Editing an antibody against a Pseudoalteromonas orphan protein

The starting design was an antibody Fv that lay against a largely helical surface of an orphan protein from Pseudoalteromonas, held mainly by its heavy-chain loops. All structures and changes in binding here were predicted, not measured.

Target: MPLITDQQPAEQIKKLLCELETLVNNNDADAAALQLEALNTCLKSWCESAEQPSSDELTATLAHINTILTQANSHKDDSFKALLKHKKSDKAISAYKST

Starting design: VH: QVQLVQSGAEVKKPGASVKVSCKGSGYFYTLFLIHWVRQAPGQRLEWIGEIVMYLGWAKYNQKFKGRVTLTVDISASTAYMELSSLRSEDTAVYYCARNRFDGGPVPFLGIWGQGTLVTVSS VL: DVVMTQSPLSLPVTPGEPASISCRSSQSLLDSKGINRLNWYLQKPGQSPQLLIYGASNRDSGVPDRFSGSGSGTDFTLKISRVEAEDVGVYYCMQSLQDPLTFGQGTKVEIK

H: and L: mark the binder's heavy and light chains, and target residues have no prefix. Numbering is sequential along each chain.

At the centre, H:L31, H:L33 and H:V52 covered a hydrophobic patch formed by L58, L62 and I65. Nearby, H:W57 rested on K44 and C47, and H:F108 on S55 and T59. H:E50 and L:D99 hydrogen-bonded to S55, H:K59 to the P53 backbone, and L:R37 formed a salt bridge with D56. Each design was built on and compared with the best so far, called the reference.

In design 1, H:F28→V + H:Y29→W + H:L33→I + H:W57→N was expected to lower affinity. The original residues had touched Y96, L84, the central patch and the surface around C47, respectively. Losing two aromatic side chains may have cost packing, but no reliable structure emerged to show it.

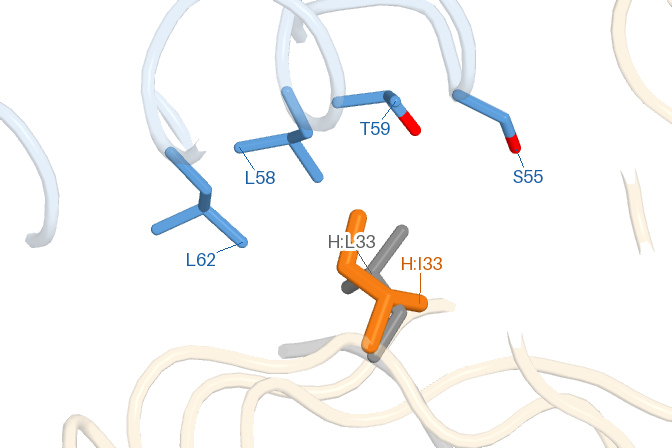
H:L33→I near S55, L58, T59 and L62, with the old side chain gray, the new one orange and target residues blue. Only one of the repeated predictions is pictured each time, with dashes for its possible hydrogen bonds; some don't hold up in repeat predictions, and the text doesn't count them.

Design 2, H:Y29→M, was predicted to be a better binder and became the reference. The tyrosine had leaned on L84, whereas the methionine found no lasting partner, so the contacts did not explain the gain.

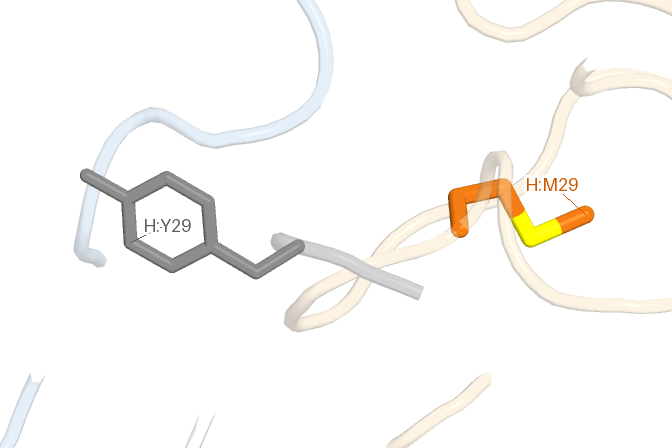
H:Y29→M, with the old binder laid onto the new pose and no target residue close enough to draw.

Placed in the reference, H:Y27→R + H:F32→L + H:L55→F + L:D99→P (design 3) shifted predicted binding sharply for the worse. H:L55 had sat against L43, and L:D99 had hydrogen-bonded to S55. Phenylalanine may have crowded the first site and proline disrupted the second, though the new arrangement was uncertain.

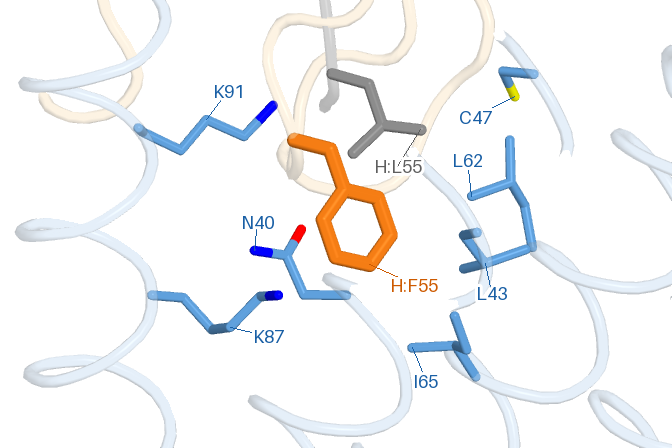
H:L55→F among target residues including N40, L43, C47 and L62.

Carrying H:W57→F, design 4 improved in modelled binding and became the reference. As the binder repositioned, phenylalanine kept the packing against C47, Q52 and L58 but gave up the P53 contact and a hydrogen bond to the C47 backbone. Apparently that bond was dispensable, and a smaller nonpolar ring suited this junction of helix and loop.

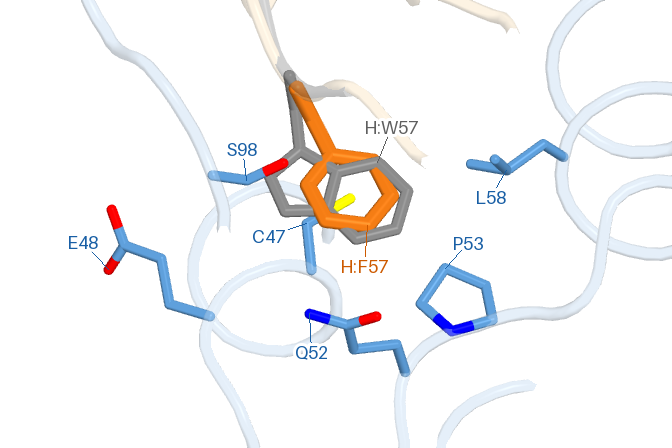
H:W57→F beside C47, Q52, P53 and L58.

Following H:L31→W + H:A58→T + H:V106→N in design 5, computed affinity fell steeply. H:L31 had rested on I65, H:V106 had only grazed T59 and A63, and H:A58 had no regular partner. The complex could not be modelled reliably, but tryptophan may have been too bulky against the helix.

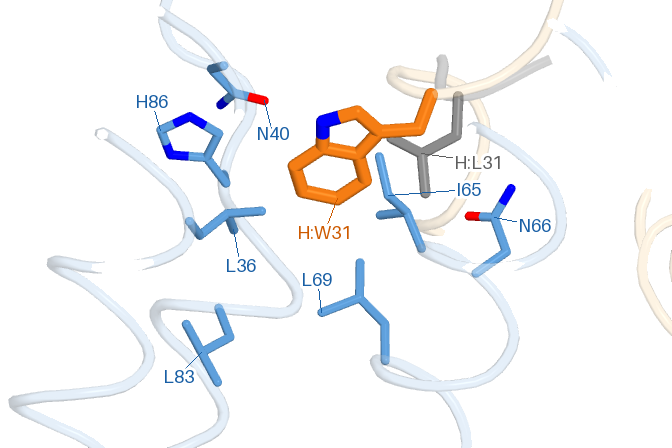
H:L31→W near N40, I65, N66 and L69.

In design 6, the predicted interaction with the H:G56→D + H:R100→S + H:V106→M + H:F108→P variant suffered. The binder moved, H:M106 only brushed T59, and positions H:56 and H:100 stayed out of contact. The clearest loss, and a plausible cause, was the packing of H:F108 on S55 and T59, which proline did not replace.

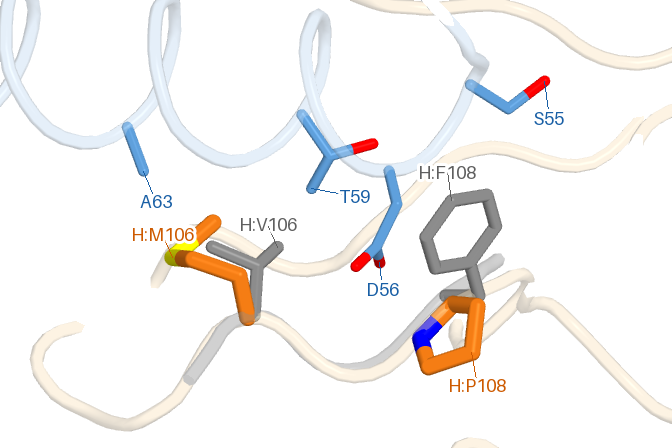
H:V106→M + H:F108→P beside S55, D56, T59 and A63.

In design 7, H:L33→I + H:L55→I + L:R37→L + L:S96→I was expected to reduce affinity. No dependable pose was found, but leucine could not have kept the salt bridge from L:R37 to D56, an acid that L:S96 had also grazed. Isoleucine branches nearer the backbone than leucine, which may have disturbed the heavy chain's fit against L58 and L43.

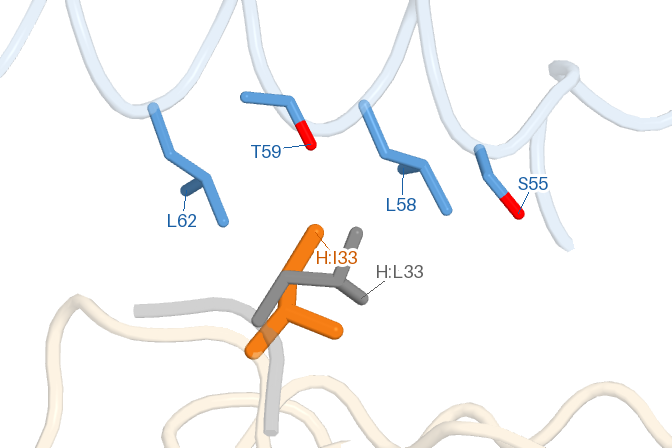
H:L33→I beside S55, L58, T59 and L62.

Design 8, H:Y27→K + H:L33→W + H:Y54→F + H:G56→R, was predicted to be a much worse binder. It removed the ring that H:Y27 had laid on L84, enlarged the residue facing L58, and took the hydroxyl from H:Y54, a hydrogen-bond partner of N40. Any of these could have mattered, and the new contacts remained unresolved.

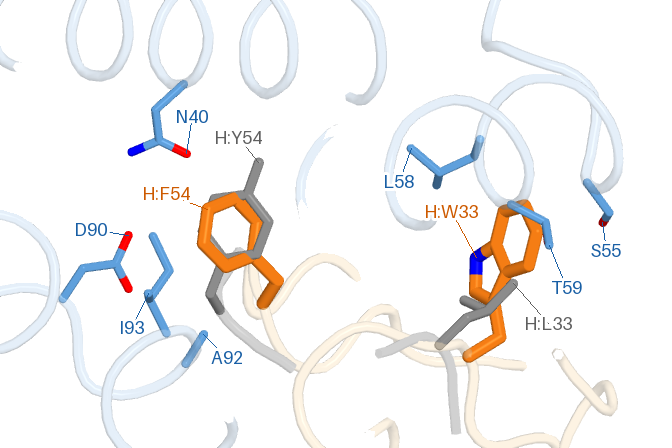
H:Y54→F + H:L33→W with target residues including N40, S55, L58 and T59.

Introduced into the reference, H:M29→Y + H:G56→A + H:F101→I + L:D99→L (design 9) shifted predicted binding favorably, and all four edits were kept. The restored H:Y29 and the new H:A56 made no lasting contact, H:I101 touched N66 more lightly than phenylalanine had, and position L:99 still just grazed S55. In the adjusted pose, H:F57 gained packing on P53, while H:E50 lost its packing on S55 and H:I74 on K91. These exchanges gave no clear reason for the improvement.

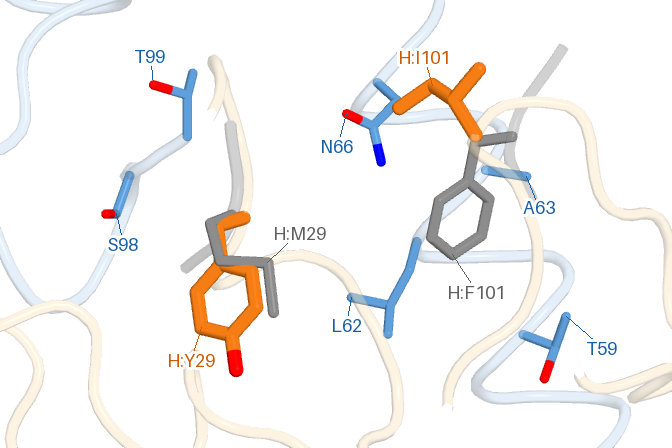
H:F101→I + H:M29→Y with target residues including T59, L62, A63 and N66.

Carrying H:G26→N + H:Y54→P + H:F57→L + L:L99→I, design 10 was severely impaired in modelled binding. H:Y54 had bonded to N40 and H:F57 had covered C47, Q52, P53 and L58, while the other two positions made little or no contact. Removing both CDR-H2 rings was a likely cause, although no trustworthy structure confirmed it.

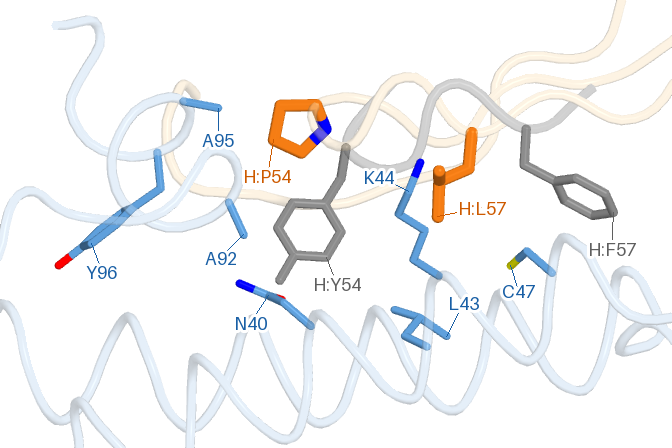
H:F57→L + H:Y54→P near N40, L43, K44 and C47.

After H:F28→D + H:L31→Y + H:F32→Y + H:N99→T in design 11, computed affinity decreased. The binder shifted, and position H:28 traded packing on N66, L69 and L84 for a salt bridge with K88. H:Y31 kept leucine's partners, reached L69 and K87, and hydrogen-bonded to N40 and, through its backbone, N66. The other edits lost only faint contacts. Added contacts thus did not guarantee a better prediction.

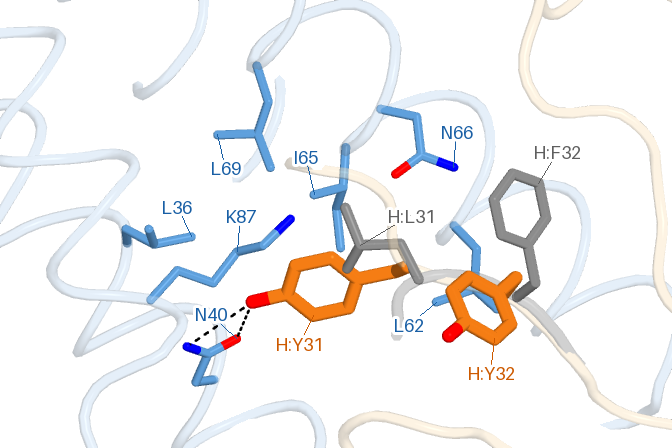
H:L31→Y + H:F32→Y near N40, L62, I65, N66, L69 and K87.

In design 12, the predicted interaction with the H:F28→D + H:L31→F + H:F32→Y + H:G104→D variant weakened. Neither aspartate held a partner, H:Y32 remained marginal, and H:F31 kept L62 and I65 but exchanged N66 for L69. The binder gained packing on I93, A63 and T59 as it moved, but H:F57 left P53. As in design 11, a ring at H:31 may have displaced a better fit.

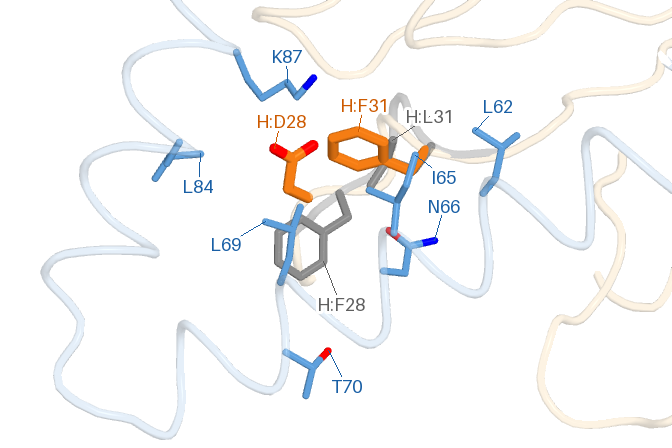
H:L31→F + H:F28→D near L62, I65, N66, L69 and L84.

In design 13, H:F28→I + H:T30→Q + H:V52→L + L:L99→T was expected to lower affinity greatly. H:I28 and H:Q30 held no contact, and L:T99 only skimmed S55. Although larger than valine, H:L52 lost L58 and kept only L62, perhaps because extra bulk fitted the central patch poorly. The altered pose brought H:Y29 onto L69 and H:Y54 onto K87, evidently without compensating.

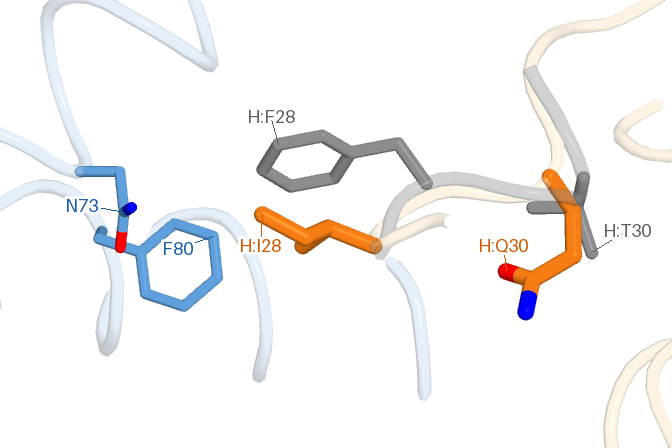
H:F28→I + H:T30→Q near N73 and F80, with the old binder laid onto the new pose.

Design 14, H:F28→D + H:V52→A + H:D102→E + H:V106→L, was predicted to be a better binder and became the reference. H:D28 merely grazed K87, H:A52 touched L58 and L62 lightly, and neither CDR-H3 edit made steady contact. The reduced packing did not explain the gain, though alanine may have made room for the accompanying change in pose. H:F28→D had also appeared in two losing designs, a reminder not to judge one edit by its group.

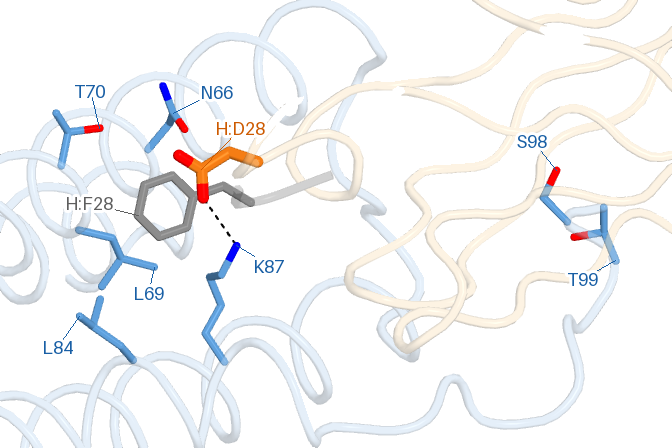
H:F28→D with target residues including N66, L69, L84 and K87.

Placed in that reference, H:Y27→F + H:F57→I + H:K59→S + L:L99→G (design 15) shifted predicted binding far downward. H:F57 had spanned C47, Q52, P53, L58 and Y96, while H:K59 bonded to the P53 backbone. The new pose was uncertain, but losing the flat ring and lysine's long reach could have loosened the hold on this target loop.

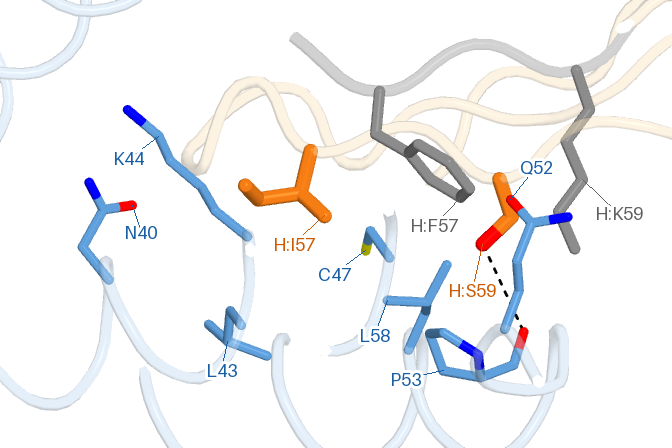
H:F57→I + H:K59→S near C47, Q52, P53 and L58.

Carrying H:Y54→N + H:F57→M + H:A58→I + H:F108→V, design 16 was greatly impaired in modelled binding. It replaced the rings facing N40 and L62, the Q52–P53 loop, and S55, along with an alanine that had grazed Y96. The substitutes probably could not cover the same surfaces, though no reliable complex was obtained.

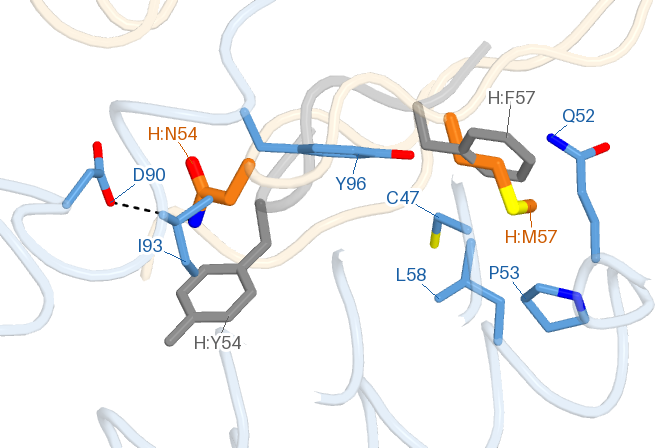
H:F57→M + H:Y54→N near C47, Q52, P53, L58 and Y96.

Following H:L33→D + H:M53→V + H:F57→Y + H:F108→L in design 17, computed affinity dropped sharply. Aspartate put a charge where leucine had met S55 and the nonpolar L58, tyrosine added a hydroxyl to a well-packed ring, and the ring against S55 was lost. H:M53 had no regular partner. Burying polar groups may have been costly, but the binder could not be placed with confidence.

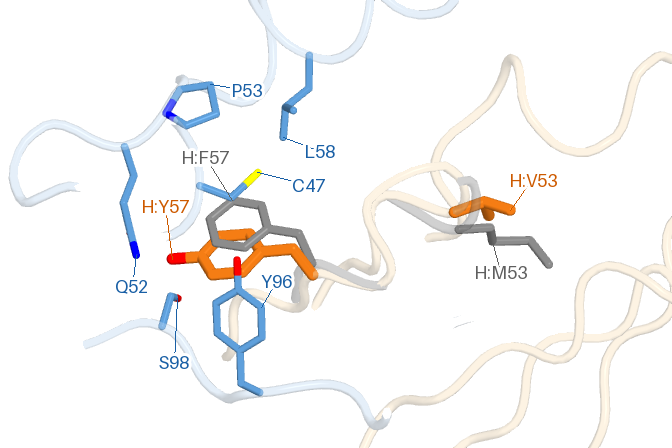
H:F57→Y + H:M53→V near C47, Q52, P53 and L58, with the variant laid onto the earlier design's pose.

In design 18, the predicted interaction with the H:T30→D + H:R100→S + L:S96→N variant benefited, and the edits were kept. None of the new residues touched the target steadily, but H:Y54 gained a hydrogen bond to K87. Since H:T30 had grazed that lysine, a negative charge nearby may have helped position it, though no edit was tested alone.

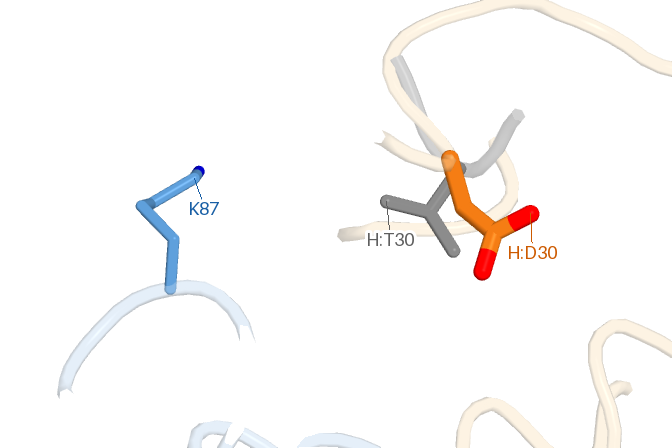
H:T30→D near K87.

Design 18 was the best overall, predicted to bind far better than the start. It carried H:F28→D + H:T30→D + H:V52→A + H:G56→A + H:W57→F + H:R100→S + H:F101→I + H:D102→E + H:V106→L + L:S96→N + L:D99→L.

Final design: VH: QVQLVQSGAEVKKPGASVKVSCKGSGYDYDLFLIHWVRQAPGQRLEWIGEIAMYLAFAKYNQKFKGRVTLTVDISASTAYMELSSLRSEDTAVYYCARNSIEGGPLPFLGIWGQGTLVTVSS VL: DVVMTQSPLSLPVTPGEPASISCRSSQSLLDSKGINRLNWYLQKPGQSPQLLIYGASNRDSGVPDRFSGSGSGTDFTLKISRVEAEDVGVYYCMQNLQLPLTFGQGTKVEIK

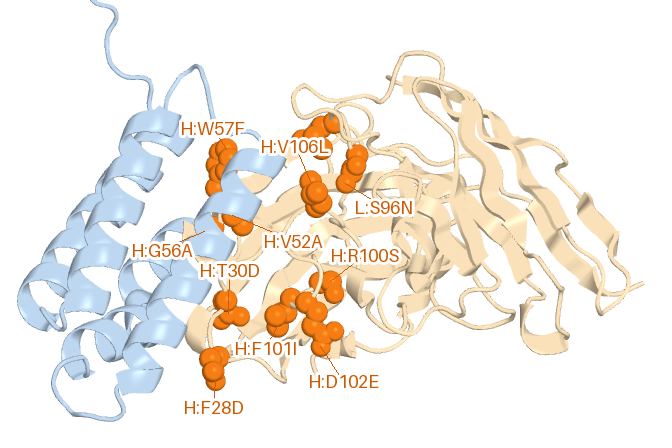
The final complex, with the target pale blue, the binder pale orange and side chains that differ from the start as orange spheres.

Against this target, the predictions favored a closely fitted hydrophobic centre: leucine at H:31 against L62 and I65, at H:33 against L58 and at H:55 against L43, with a small residue at H:52. Around it they favored phenylalanine at H:57 against C47, Q52, P53 and L58, tyrosine at H:54 bonding to N40 and K87, and phenylalanine at H:108 against S55. H:Y29 added packing on L69 and K88, and H:P105 on T59 and A60. The polar links worth keeping were H:E50 to S55, H:K59 to the P53 backbone and L:R37 to D56.

The predictions disfavored designs with rings at H:31, with extra bulk, charge or altered branching at H:33, or with replacements for H:Y54, H:F57 or H:F108. Among these preferences, only phenylalanine over tryptophan at H:57 was isolated by a single edit, and the rest were inferred from contacts and grouped edits.